Mutating a helical minibinder against a bacterial acylphosphatase

An arginine stands at the start of a helix in the acylphosphatase from Microbacteriaceae, just after a short glycine-rich loop. In this enzyme family, the arginine and the loop cradle the substrate's phosphate. Here they form part of the target site for an 80-residue minibinder. Every structure and outcome below is a model's prediction, untested by experiment.

Target sequence: MKRVHIIVTGTVQGVGFRYATKAEAERLGVTGWVRNVGSDRVEAEVQGDDDRVDEMQRWLQHGPPYAAVERINVGDAAIVDGEERFRILRTE

Starting binder sequence: RVLSKAELERRIERRMAQILEEAVRREATPREFLRAMEDYLDSVEAEDEFFIRIFAKTKARFMAAHERRMRRLGFLPKKR

This is the structural model for those sequences.
Amino acid sequence: MKRVHIIVTGTVQGVGFRYATKAEAERLGVTGWVRNVGSDRVEAEVQGDDDRVDEMQRWLQHGPPYAAVERINVGDAAIVDGEERFRILRTE
Amino acid sequence: RVLSKAELERRIERRMAQILEEAVRREATPREFLRAMEDYLDSVEAEDEFFIRIFAKTKARFMAAHERRMRRLGFLPKKR
Repeated sequence: MKRVHIIVTGTVQGVGFRYATKAEAERLGVTGWVRNVGSDRVEAEVQGDDDRVDEMQRWLQHGPPYAAVERINVGDAAIVDGEERFRILRTE
Repeated sequence: RVLSKAELERRIERRMAQILEEAVRREATPREFLRAMEDYLDSVEAEDEFFIRIFAKTKARFMAAHERRMRRLGFLPKKR
């Protein structure tokens, strides 16, 4: 089990990226969250079995149709005990 | 007054249908349409599962209309 923190940069807002991310996370059985940051980024944390997290990371390199990912940055994050869902977070 | 979950979801569904109708009428691109949906859904609160369903449903309806328009204009082959 591992957790990663991910920043996806590019034409990644206004294309349904967050909704597609949650759907893929549920398909893979990983937990965490996703949100928009600024005008050109999507930020996520993804937790689960190592191979499932790797698969989610590979998916995020491309995203849904009409997304254009220019850059992906991945770092380690501390495990969150008892996390049961993948959520879309709102920003002000 | 507090809206029930069902009442809120019906209100969001009606607004999403209006966004779809307007996008089709003004011949919006898929990108313009997706932006309009995201902007509206960011302005309301509901359960994530509902957002995923309404986003997917509304997108599918727009893409069907967009595909029909593209065929009418000669950019896609006609269906048999």

The arginine is the target's R18, and the loop includes G14, V15 and G16. Y19 and K22 follow along the helix, Y66 lies in another loop, and R85 to T91 form the target's tail. The binder faces these with its second and third helices. Each trial mutates the baseline, the best design so far.

The first trial, P30A, is predicted to strengthen binding. In the binder's second helix, proline and alanine both pack on the target's Y66, so the immediate contact explains little. Alanine may simply suit the helix better. Elsewhere, the binder's M63 reaches that tyrosine and its E49 pairs with the target's K22, while its E38 stops packing on G16 and Y19. P30A enters the baseline.

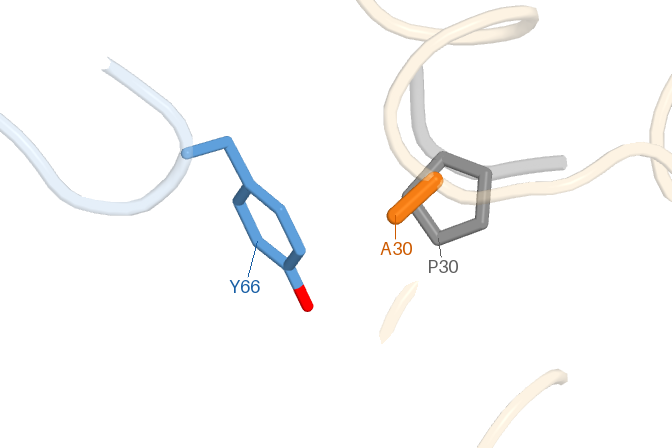
P30A beside the target's Y66, with the old side chain gray, the new one orange and target residues blue. Each close-up shows one of several predicted models, with close polar atoms joined by dashes; the discussion ignores those that don't recur across predictions.

K57E, in the third helix, scores far below the baseline. Neither side chain holds a steady contact with the target. The binder's R31 and R35 lose hydrogen bonds to the backbone of the target's Y66 and Q13, although its E45 gains a salt bridge with R90. The charge reversal may act indirectly, but the contacts do not show how.

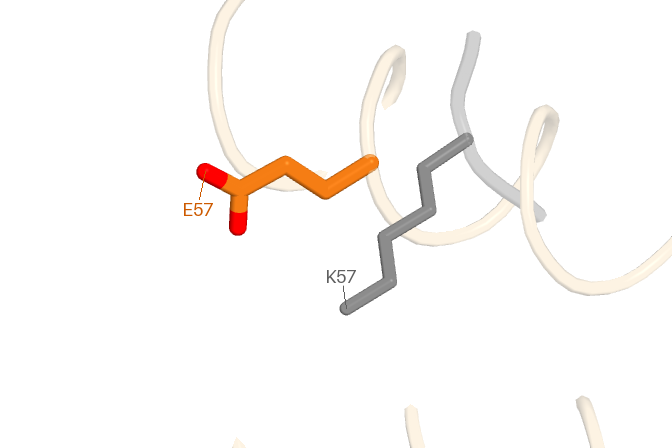
K57E, with no target residue near enough to be drawn.

With D42Y, the binder is much less likely to bind, by the model. The aspartate, in the second helix, forms a salt bridge with the target's R18, and the variant has no reliable placement on the target. Tyrosine removes the charge and adds a large ring, either of which could be costly here.

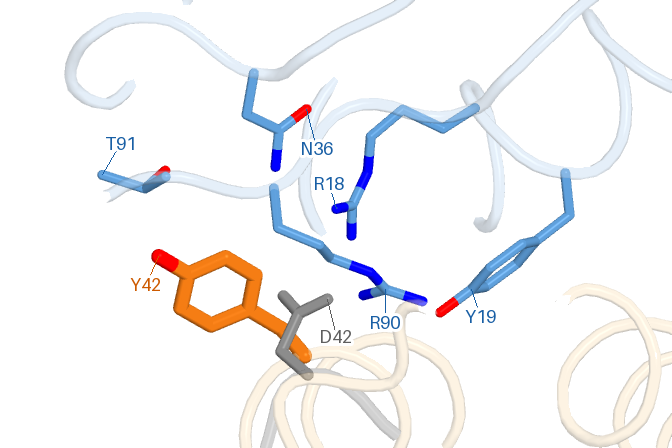
D42Y laid onto the baseline pose, near the target's R18, Y19, N36, R90 and T91.

E38L is predicted to weaken binding greatly. One turn earlier in the same helix, the binder's glutamate hydrogen-bonds to the backbone of the target's G14, V15 and G16 and pairs with R18. Its carboxylate plausibly stands in for a phosphate. Leucine can supply neither the hydrogen bonds nor the charge, and the model finds no dependable pose.

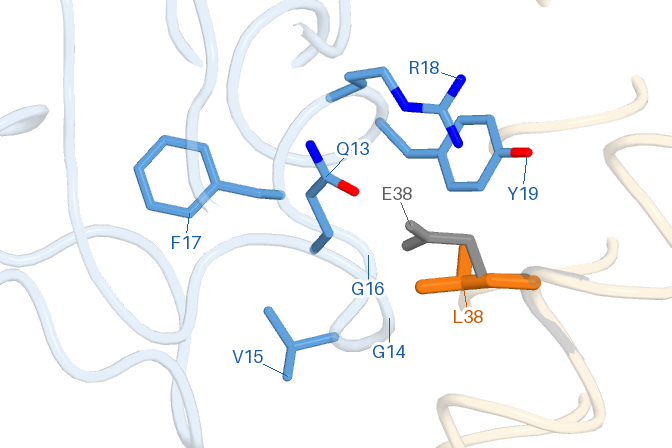
E38L laid onto the baseline pose, beside target residues Q13 to Y19.

The next trial, L34F, scores below the baseline. Both side chains pack from the second helix onto the target's V15 and Y66. However, the binder's R31 loses its hydrogen bond to that tyrosine's backbone, and its E49 loses the salt bridge with K22. The ring may fit this hydrophobic patch less comfortably than leucine does.

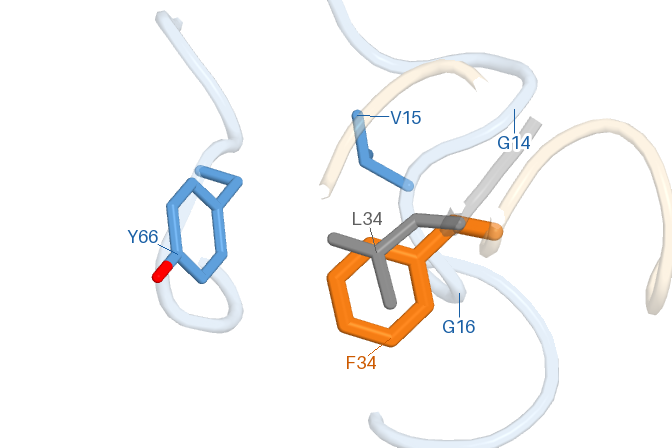
L34F with the target's G14, V15, G16 and Y66.

I52D yields a design predicted to bind more tightly. The isoleucine, in the third helix, packs on the target's Y19 and K22. Aspartate gives up Y19 but stays against K22 and forms a salt bridge with it, as the binder's D48 lets go of that lysine. The new pairing seems to outweigh both the lost packing and the like charge of the target's nearby E26. The baseline now carries P30A+I52D.

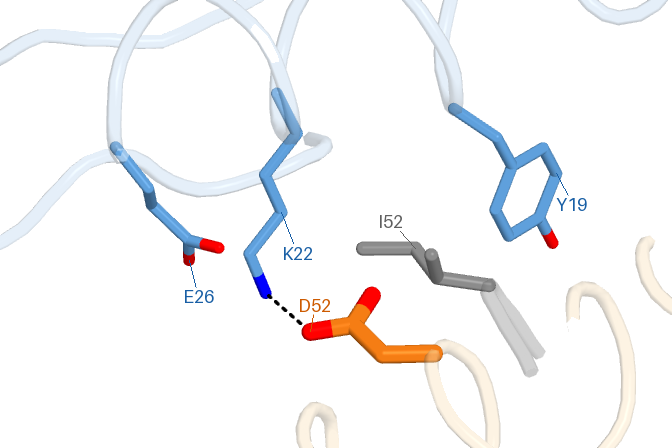
I52D with the target's Y19, K22 and E26.

L34M is predicted to weaken binding. The binder's leucine touches both V15 and Y66 of the target, whereas methionine keeps only V15. Together with the phenylalanine result, this suggests that the patch is sensitive to shape and that hydrophobicity alone is not enough.

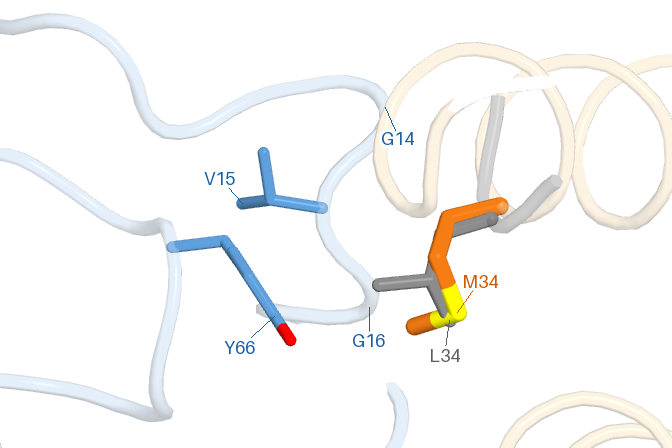
L34M with the target's G14, V15, G16 and Y66.

D48K falls far below the baseline. By this point the binder's D48, early in the third helix, pairs with the target's R87. With lysine there, the model cannot place the binder with confidence. A positive charge in this spot is probably repelled by the target's arginine-rich tail.

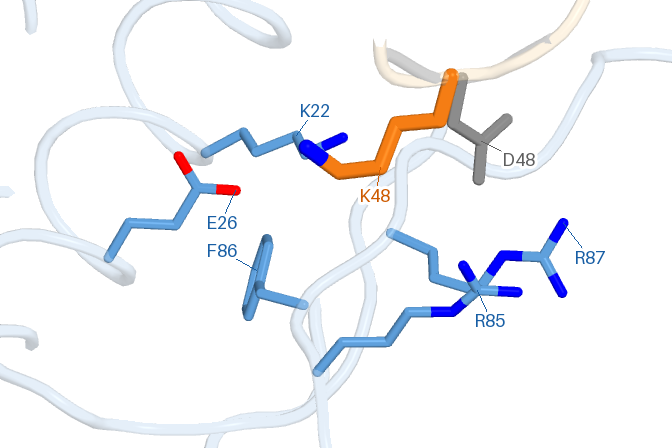
D48K laid onto the baseline pose, near the target's K22, E26, R85, F86 and R87.

R35S+S43W, both in the second helix, makes the design much less likely to bind, by the model. The binder's R35 packs on the target's G14 and shares a backbone-to-backbone hydrogen bond with it, while S43 has no lasting contact. No trustworthy pose emerges. The smaller residue at 35, the bulkier one at 43, or both could be responsible.

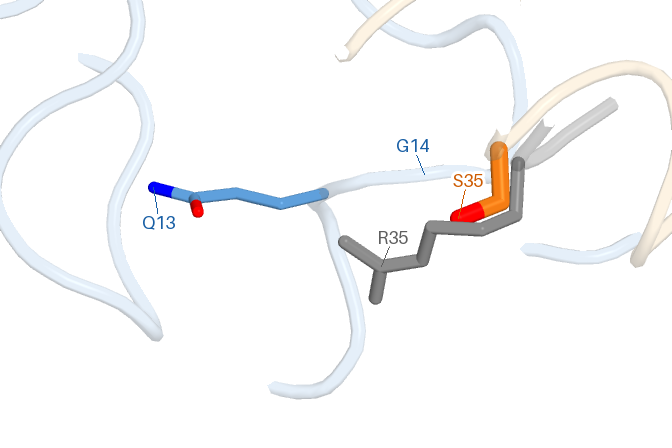
R35S beside the target's Q13 and G14.

For E38K, the prediction is much weaker binding. The binder's glutamate now hydrogen-bonds to the backbone of the target's G14 and G16 and still pairs with R18. Lysine would bring a positive charge to a pocket suited to an anion, and the pose becomes uncertain. As with leucine, loss of the carboxylate is the likely cause.

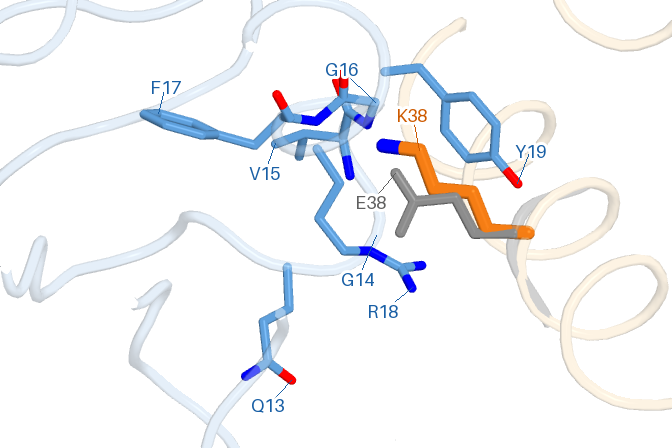
E38K laid onto the baseline pose, beside target residues Q13 to Y19.

R35M+E38V scores far below the baseline. Both original residues touch the target's G14, and the variant has no credible pose. Valine cannot reproduce the glutamate's polar contacts, which may be explanation enough given the earlier mutations at 38. The effect of the methionine cannot be separated out.

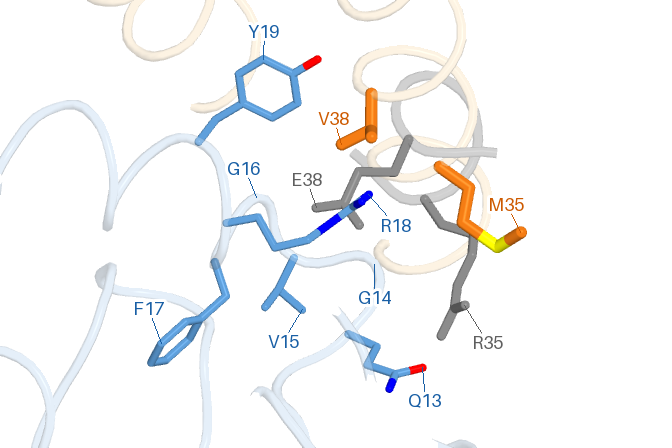
R35M+E38V beside target residues Q13 to Y19.

With D52L, the design is predicted to bind more weakly. Leucine trades the salt bridge with the target's K22 for packing on Y19 and A23, and the binder's E38 and L41 regain contact with Y19. The extra packing does not appear to repay the lost charge pair, in line with the earlier comparison against isoleucine.

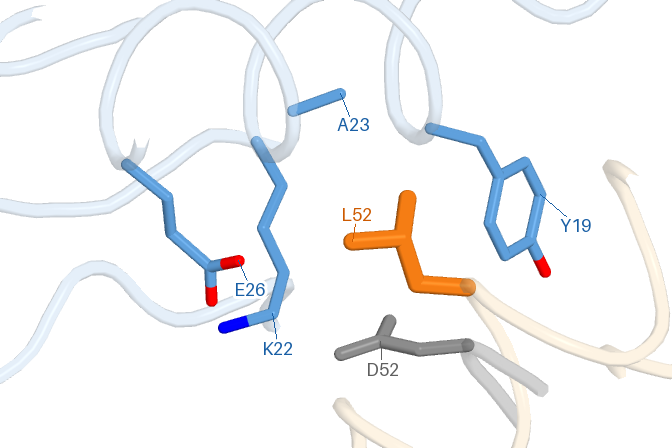
D52L with the target's Y19, K22, A23 and E26.

E45D+D52E is predicted to weaken binding sharply. Position 45, in the loop between the binder's second and third helices, goes from no steady contact to grazing the target's R90. Glutamate at 52 keeps the salt bridge with K22 and remains close to E26. Both charges are preserved, so side-chain length may matter, but the contacts neither explain the drop nor single out one mutation.

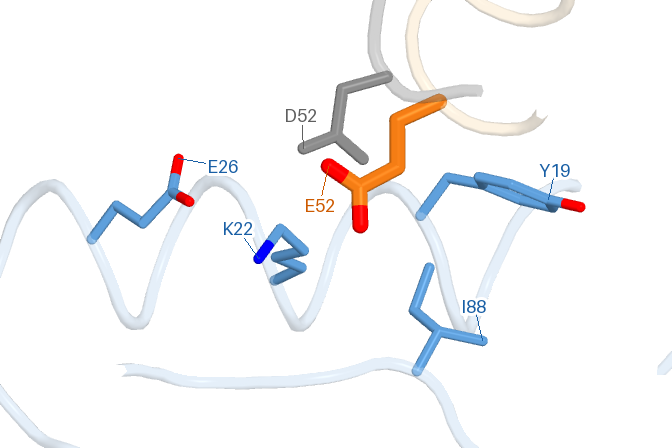
D52E with the target's Y19, K22, E26 and I88.

E38L comes up again, now on the baseline containing D52, and again scores far below it. Without the carboxylate that engages the target's G14, G16 and R18, the model settles on no reliable pose. The salt bridge at position 52 apparently cannot compensate.

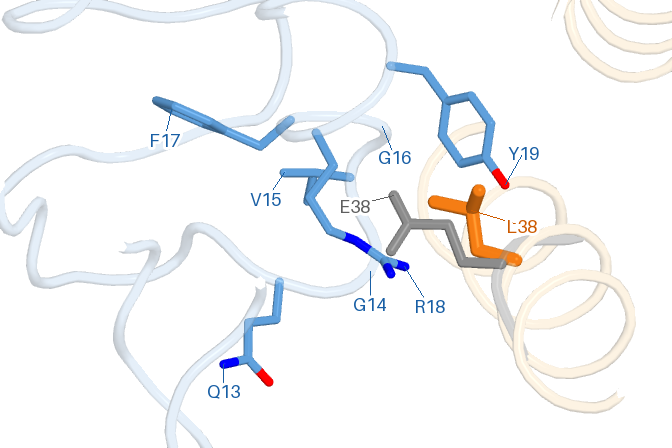
E38L laid onto the P30A+I52D pose, beside target residues Q13 to Y19.

S43Y+F51D is much less likely to bind, by the model. The binder's S43 makes no steady contact, and F51, in the third helix, only brushes the target's Y19 and R90. The variant's placement is uncertain. A bulky residue at 43 or a charge at the hydrophobic position 51 could be the trouble, and this pair cannot distinguish them.

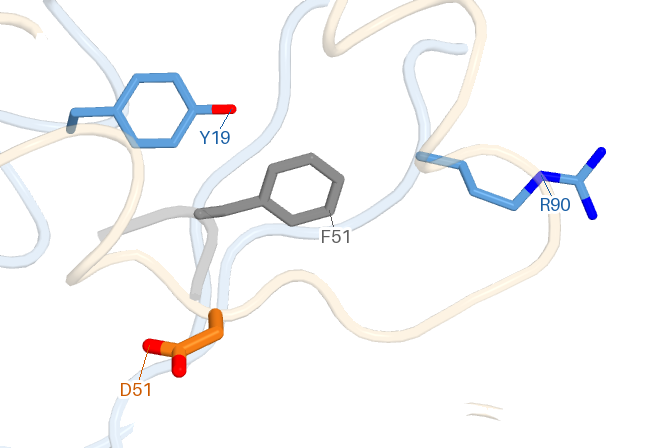
F51D beside the target's Y19 and R90.

F51V scores about level with the baseline. Valine packs on the target's Y19, which phenylalanine only skims, and the binder's E38 also picks up contact with that ring. In this pose a smaller hydrophobic residue seems to serve equally well. With no clear gain, F51 stays.

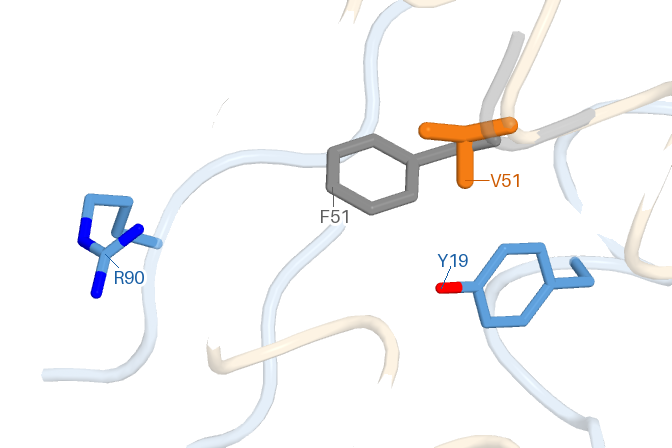
F51V beside the target's Y19 and R90.

R35F is predicted to bind far more weakly. Phenylalanine retains both the backbone hydrogen bond and the packing with the target's G14, and the binder's R31 and E38 even add packing on V15 and Y19. These contacts do not account for the result. Arginine's charge or flexibility may contribute something they miss.

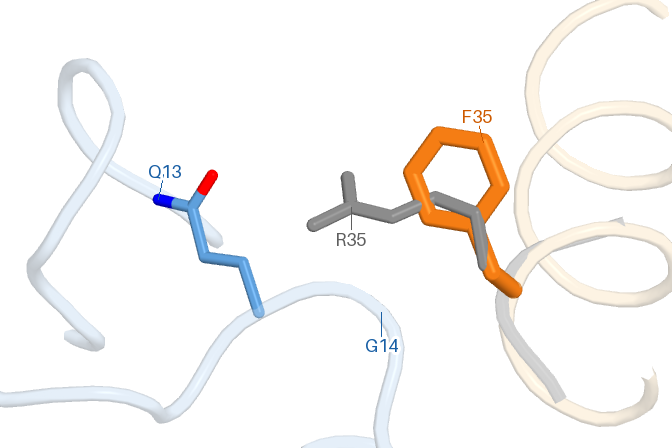
R35F beside the target's Q13 and G14.

K59E+H66Y, both in the third helix, is predicted to strengthen binding. Where the lysine has no steady contact, the binder's E59 packs on the target's Y19. The binder's position 66 makes no steady contact as either histidine or tyrosine.

The pose also shifts. The binder's D42 gains a hydrogen bond to the target's T91, D48 pairs with R90, and F51 packs on L89. The binder's R35 loses its backbone hydrogen bond with G14, while D52 stops packing on K22 and moves clear of E26. Closer engagement of the target's tail may explain the gain, though neither mutation can be credited alone. Both join the baseline.

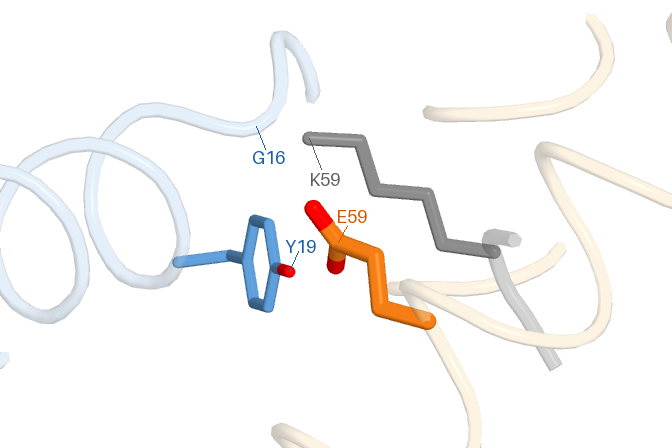
K59E near the target's G16 and Y19, with the old binder laid onto the new pose.

D52S scores below this new baseline. In the shifted pose, the aspartate pairs with the target's K22, packs on R87 and hydrogen-bonds to the backbone of I88. Serine makes only glancing contact with K22, and the binder's D42 and F51 lose their hold on T91 and L89. The carboxylate appears to help seat the binder against the tail, so D52 is kept.

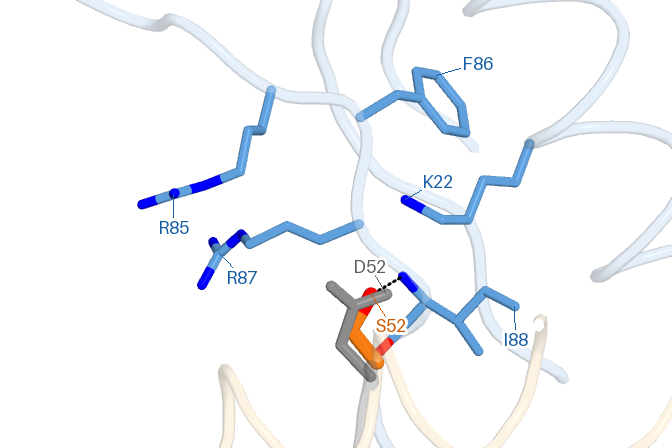
D52S with the target's K22, R85, F86, R87 and I88.

The best design overall carries P30A+I52D+K59E+H66Y. It scores far above the starting binder, and the model is confident in its interface.

Final binder sequence: RVLSKAELERRIERRMAQILEEAVRREATAREFLRAMEDYLDSVEAEDEFFDRIFAKTEARFMAAYERRMRRLGFLPKKR

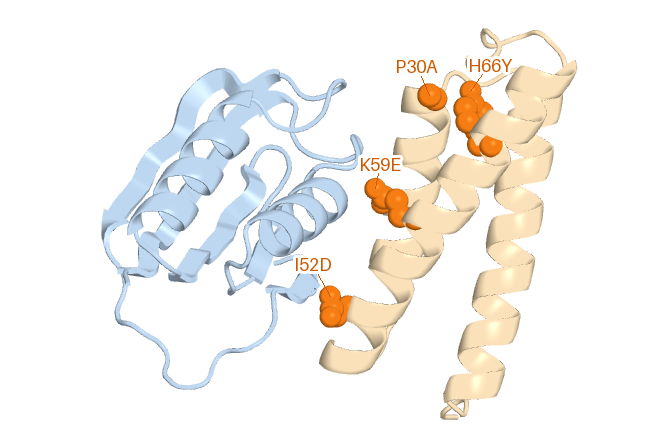
The final complex, with the target pale blue, the binder pale orange and the side chains that differ from the start as orange spheres.

Against this target, the predictions favor a binder that places carboxylates at a largely positive site. The clearest requirement is glutamate at binder position 38, which meets the target's G14 and G16 backbone and R18. Aspartate at 42 also pairs with R18, and aspartate at 48 faces the tail's arginines. At 52, aspartate paired with the target's K22 is preferred to isoleucine, leucine or serine.

Around these charges, the model favors alanine over proline at 30 and leucine at 34, against the target's V15 and Y66 patch. In the final pose, the binder's F51 and F55 pack on the tail, while A56, E59 and A60 lie against the target's Y19. Valine is tolerated at 51, at least in the earlier pose, and E59 is supported only together with the binder's Y66.

The predictions argue against removing the negative charge at 38, 42 or 52, reversing it at 48, or replacing L34 with phenylalanine or methionine. They also favor keeping the binder's R35 and K57, for reasons the contacts leave unclear. Adding acid or hydrophobic packing indiscriminately brings no dependable gain in the model, and each seems to help only where the target offers a well-placed partner.